# Designing a nanobody against a Marinobacter antirestriction protein

The target is an antirestriction protein from Marinobacter, with this sequence: MSATAPCLSSAPASVFKFRKAAFPDYLSAYRAEIEQTVFSVMAEWQPQFRGAQWLYLATNSAGFFMEPVINERLKLFNPRNLVAVRADATTAGMALSLVAFTRLGCFTGDPVFYTAYNRLWLDAMDSANANDIKRLIA

The starting nanobody, numbered sequentially along its chain like the target, is: QVQLQESGGGLVQAGGSLRLSCAASGTTSSIVWMGWYRQAPGKERELVAGINSRGITTYADSVKSRFTISRDNAKNTVYLQMNSLKPEDTAVYYCAAFDSRDRFVLYWGQGTQVTVSS

Predicted complex (target, then binder):
Amino acid sequence: MSATAPCLSSAPASVFKFRKAAFPDYLSAYRAEIEQTVFSVMAEWQPQFRGAQWLYLATNSAGFFMEPVINERLKLFNPRNLVAVRADATTAGMALSLVAFTRLGCFTGDPVFYTAYNRLWLDAMDSANANDIKRLIA
Amino acid sequence: QVQLQESGGGLVQAGGSLRLSCAASGTTSSIVWMGWYRQAPGKERELVAGINSRGITTYADSVKSRFTISRDNAKNTVYLQMNSLKPEDTAVYYCAAFDSRDRFVLYWGQGTQVTVSS
């Protein structure tokens, strides 16, 4: 029996679904390529975005994404599929990272990018931002 | 409001070149991206090339190295130089401009026919 400890129901906690993390070891051989690709996709989708700091985040399903540090929602336009979204930092970061993994998977042929994509996709689709992420990356 | 005026389409033999132009007029200060899409009979409209206000270009794989997009900021005009044309490039070419204002407005031109004969 997976007994529920009484403390689990004592008070709802405001818990971040994602946590700050180190860049993951299994992707570390491609750290520069991943960062450069994420930045390139951002420059494509939002040309007025400038030099913001980025966070490395880990998800509950062992996914990884880069999130821009922003104060307001970003106006993103993907010309490849004609989608325009006003995105918060998490939506932008997950969408950018999923696209980066797709591009690097196609370019390198390394299956590690299918692993990275699938792990992130699971939590992205379980999030409140799923619809906007799906639209952006389609 | 933004109006897009396309020009430069026509008939050309395979291996030839054409240069498309698209001039934007009206309230253009918030346009952050301009580009070209094409639609061949029986096919979906697809991106050909685009350029954003930072100068970042995007090309469809099928046209890279043959097509070049450029921008004249003083005239609010984008150009598509199409070299080494193939019959598969035959389509109606549409200029598009993306306005970054709150409503996310995408403007379209009326289209110009490009026909590449073998």

Every structure and outcome here is a computed prediction, and none has been confirmed by experiment.

## CDR2 and CDR3

The first change is T58->R, in the binder's CDR2, where the threonine rests against target R80. In this variant, the binder's predicted hold on the target is far weaker. No reliable bound arrangement emerges, so the arginine has no contacts to inspect. Putting a long, positively charged side chain beside a target arginine plausibly causes both repulsion and crowding. The starting design remains the incumbent, the best design so far and the one on which the next variant is built.

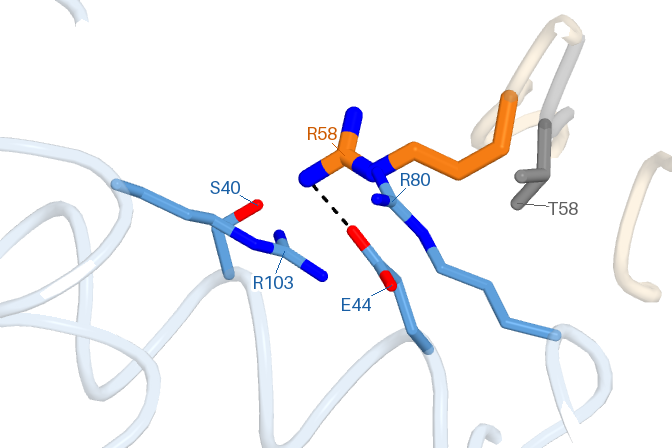
T58->R near target S40, E44, R80 and R103, with the old side chain in gray, the new one in orange and target residues in blue. Only one of the repeated predictions is pictured each time, with dashes for its possible hydrogen bonds; the description keeps to bonds found in a majority of the models.

The next variant is F98->N/S100->A, both in CDR3. Binder F98 lies against target F77 and A84, while S100 makes a backbone hydrogen bond to target K75. Following these changes, the target is predicted to be bound far worse than by the incumbent, and the complex cannot be modelled with confidence. Alanine keeps the backbone groups of serine, so suspicion falls on replacing a hydrophobic ring with a small polar amide, although the pair does not separate the two effects. Neither is kept.

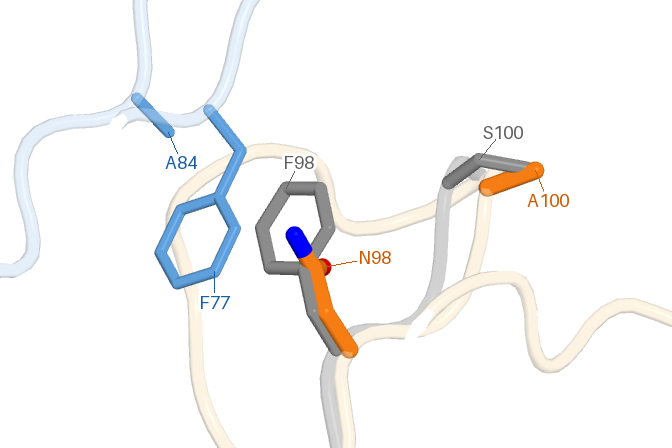
F98->N/S100->A overlaid on the incumbent's pose, with target F77 and A84.

R54->H alters a CDR2 arginine that leans on target A43 and P47 and sits close to the like charge of target R50. Carrying it, the binder is expected to attach far less firmly, and its placement becomes uncertain. Removing a repulsion might look helpful, but the long arginine side chain may supply packing that a short, rigid histidine cannot. R54 stays.

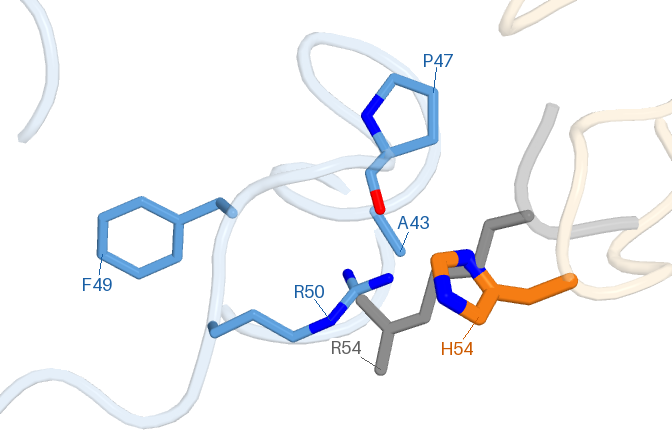
R54->H beside target A43, P47, F49 and R50.

S100->D returns to the CDR3 serine whose backbone bonds to target K75. Introduced into the incumbent, it produces a large predicted gain in binding. The aspartate keeps the same backbone hydrogen bond, so the direct contacts do not explain the gain. A negative charge near the target's lysine may be favorable, or the aspartate may steady the loop. This variant becomes the incumbent.

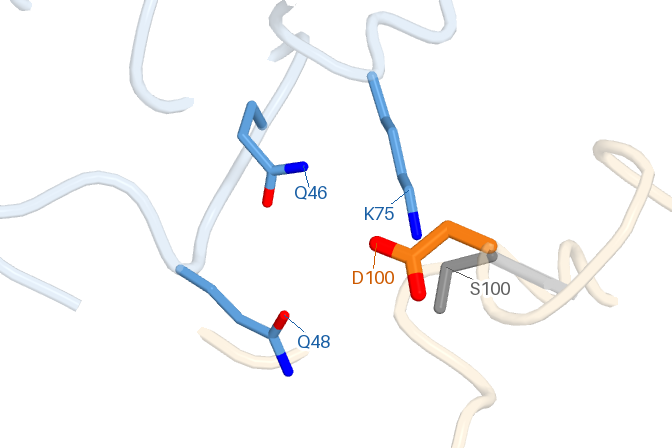
S100->D with target Q46, Q48 and K75.

R54->K/F104->L changes both loops. Binder R54 covers target A43 and P47, and F104 spreads over target K75, A84, V85 and R86. The prediction is severely impaired binding, with no dependable pose. Lysine keeps the charge but lacks arginine's flat guanidinium group, and leucine stays hydrophobic but offers less surface than a ring. Either loss could be responsible, and both changes are dropped.

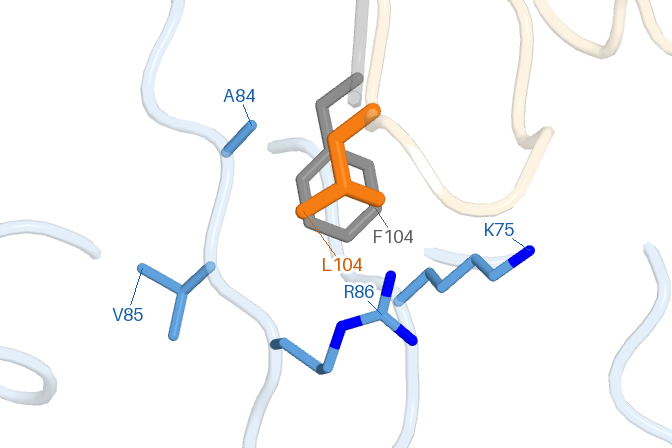
F104->L with target K75, A84, V85 and R86.

## Around target F77

W33->M replaces the CDR1 tryptophan that sits against target F77 and P79. In this variant, the modelled hold on the target is far weaker, and the binder finds no convincing position. Phenylalanine and proline both pack well against aromatic faces, so a flexible methionine may be a poor partner despite being hydrophobic. The incumbent stands.

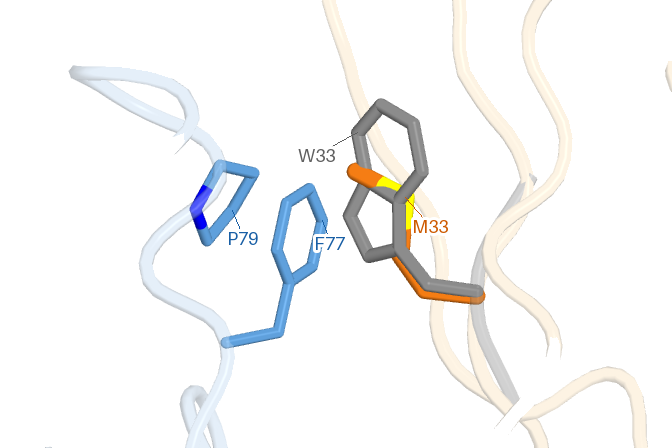
W33->M overlaid on the incumbent's pose, with target F77 and P79.

S53->G/F98->D pairs a CDR2 serine that only grazes target P47 with the phenylalanine that covers target F77 and A84. Following these changes, the target is expected to be bound far worse than by the incumbent, again without a trustworthy complex. Burying a carboxylate against nonpolar residues is costly, which makes position 98 the likelier cause, though glycine could also loosen CDR2. The pair is discarded.

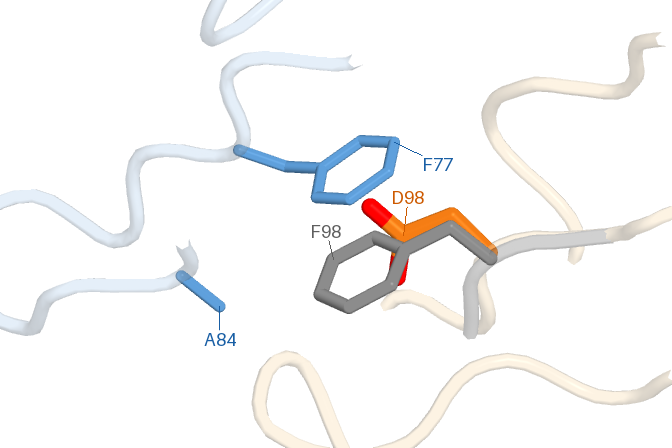
F98->D overlaid on the incumbent's pose, with target F77 and A84.

W33->Y puts another residue in place of the tryptophan against target F77 and P79. Carrying it, the binder is predicted to attach far more firmly. Tyrosine touches the same two residues, so the gain reflects no new partner. Read alongside the methionine result, it suggests that the site favors an aromatic face and that a single ring fits better than tryptophan's fused pair. Y33 joins D100 in the new incumbent.

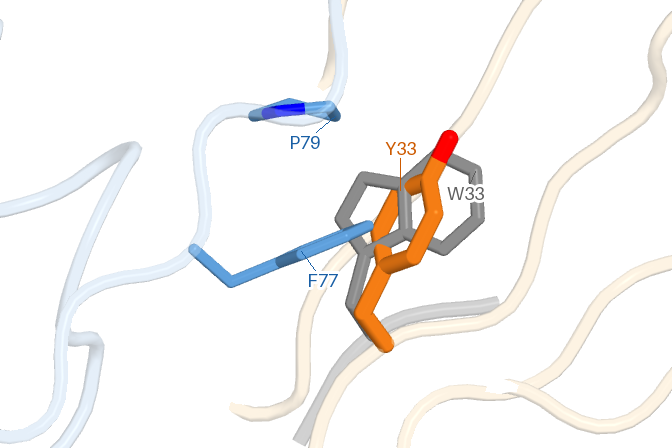
W33->Y with target F77 and P79.

## The target's helix, loop and strand

I56->Y changes a CDR2 isoleucine that lies on A43 and E44 of a target helix. Introduced into the incumbent, it produces a predicted loss in binding. The tyrosine meets the same two residues, leaving the cause unclear. Its extra bulk may simply be awkward against the helix. I56 is retained.

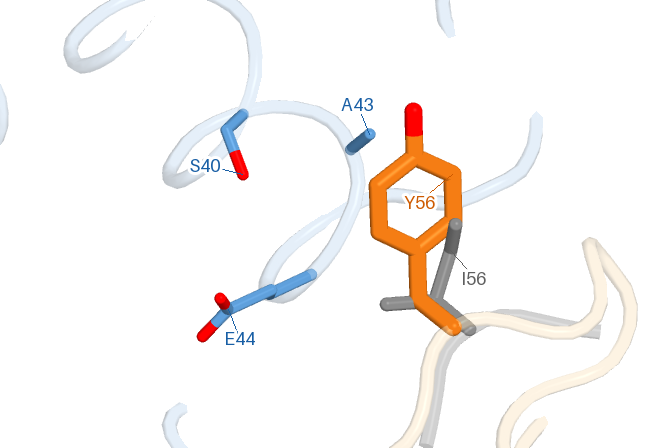
I56->Y with target S40, A43 and E44.

S53->I removes a serine that, in the current incumbent, hydrogen bonds to Q48 in a target loop. The prediction is essentially unaltered binding. The isoleucine packs against target P47 and Q48 instead, while binder R54 loses a contact with target R50. The new packing may roughly repay what is lost, and the incumbent keeps its serine.

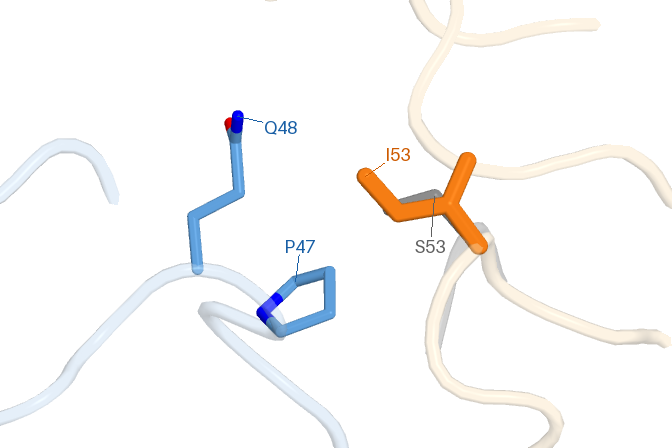
S53->I with target P47 and Q48.

F104->Y adds a hydroxyl to the CDR3 ring that spans target strand residues K75, A84, V85 and R86. In this variant, the computed hold on the target is weaker. The tyrosine gains a hydrogen bond to R86 but no longer packs against V85. A new hydrogen bond need not be a net benefit, and here it may come at the expense of how well the ring is seated. F104 stays.

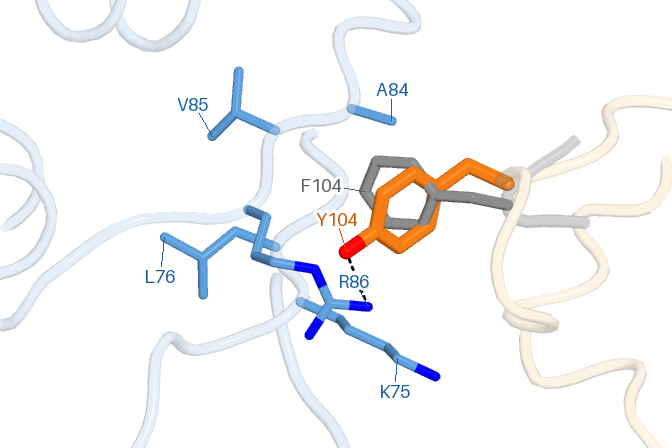
F104->Y with target K75, L76, A84, V85 and R86.

## The flanks of the binder's loops

In T58->I/R101->G, the CDR2 threonine now contacts target P79 and R80, and the CDR3 arginine merely brushes target K75. Following these changes, the target is predicted to be bound better than by the incumbent. I58 keeps both contacts and reaches target E44, although binder N52 loses a hydrogen bond to that residue's backbone and binder I56 stops packing on it. G101 lies only loosely near target K75 and R86.

Isoleucine may fill the space without the charge that arginine brought to position 58, while glycine removes a positive charge near two basic target residues. Neither change is tested alone, so the credit stays with the pair, and both enter the incumbent.

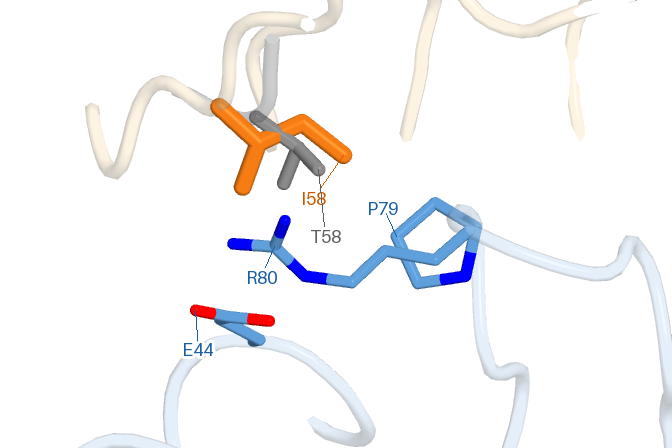
T58->I with target E44, P79 and R80.

Y59->E changes a CDR2 tyrosine that has only a glancing contact with target R80. Carrying it, the binder is expected to attach with about equal firmness. The glutamate is just as peripheral, probably too poorly placed to benefit from the arginine's opposite charge. It is not adopted.

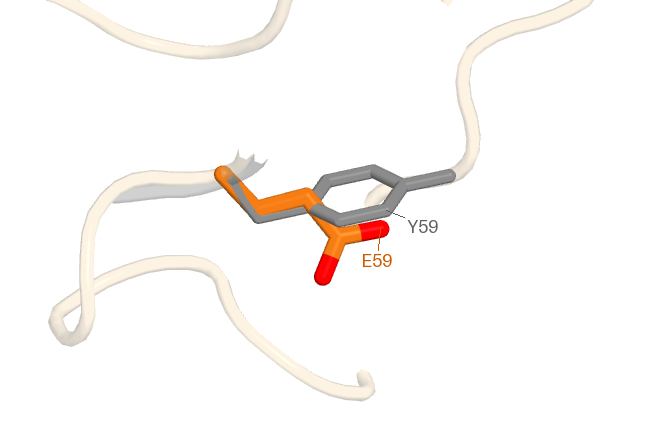
Y59->E, with no target residue close enough to be drawn.

V32->T swaps a CDR1 valine at the fringe of target P47 for a polar residue of similar shape. Introduced into the incumbent, it produces no appreciable change in predicted binding. The threonine skims target P47 and Q48, contacts that seem too light to matter. The incumbent is unchanged.

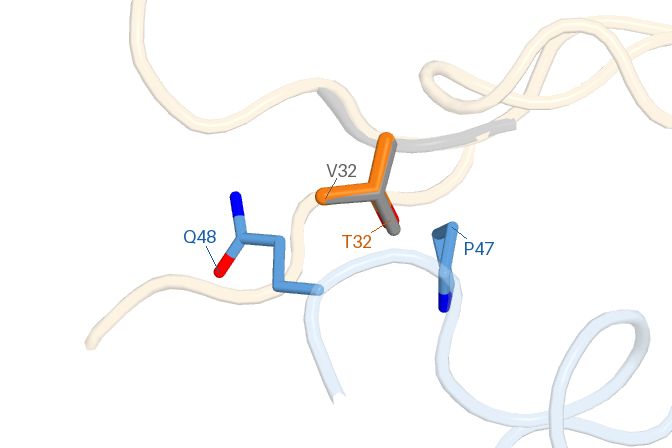
V32->T with target P47 and Q48.

In N52->Q/F98->L, binder N52 hydrogen bonds to the backbone of target A43 and packs against P47, while F98 covers target F77 and A84. The prediction is impaired binding. Q52 preserves both of the asparagine's contacts, but L98 keeps only F77.

Neighboring contacts shift too. Binder V32 settles onto target P47 and Q48, R54 trades packing on A43 for a hydrogen bond to its backbone, I56 loses A43, and I58 loses R80. The longer glutamine may displace CDR2, or the leucine may underfill its site, and the pair cannot distinguish these explanations. Neither change is kept.

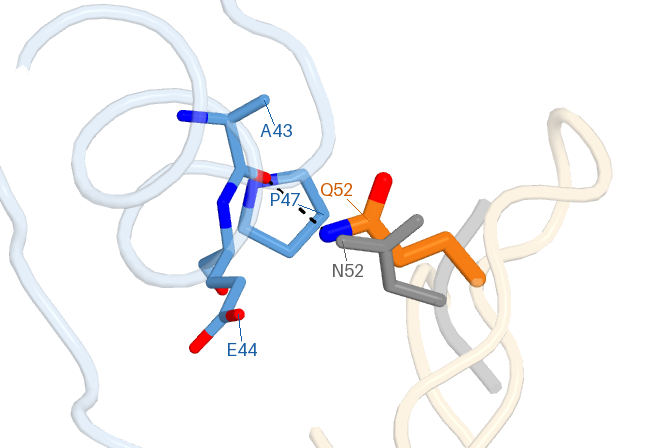
N52->Q with target A43, E44 and P47.

## What the target wants from a binder

The best design overall carries W33->Y/T58->I/S100->D/R101->G. It has a confidently modelled interface and is predicted to bind far better than the starting nanobody.

Its sequence is: QVQLQESGGGLVQAGGSLRLSCAASGTTSSIVYMGWYRQAPGKERELVAGINSRGITIYADSVKSRFTISRDNAKNTVYLQMNSLKPEDTAVYYCAAFDDGDRFVLYWGQGTQVTVSS

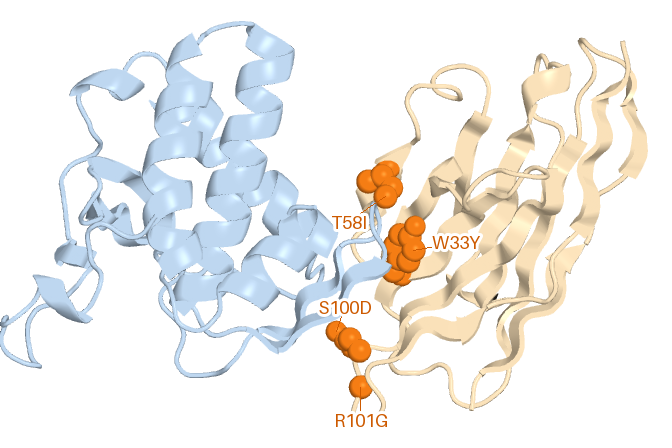
The final complex, with the target in pale blue, the binder in pale orange and the side chains that differ from the start as orange spheres.

The predictions favor aromatic cover for the target's strands and the loop between them. That means tyrosine at binder position 33 against F77 and P79, phenylalanine at 98 against F77 and A84, and phenylalanine at 104 across K75 and A84 to R86. Binder Y37, L106 and W108 surround target L82, and L47 meets R80, though these positions were never varied.

They also favor aspartate at binder position 100, which in the final model hydrogen bonds to target Q46 as well as making its backbone bond to K75. Isoleucine at 58 and glycine at 101 are supported as a pair. Against target A43 and P47, the preferred CDR2 keeps N52, R54 and I56. Binder positions 32, 53 and 59 each tolerate a substitution without a predicted gain.

The changes to avoid, according to these predictions, are arginine at 58, histidine at 54, methionine at 33, and tyrosine at 56 or 104. Every variant that replaces F98, and the one with lysine at 54 and leucine at 104, also fares worse, but those changes all come in pairs, so their individual costs remain uncertain.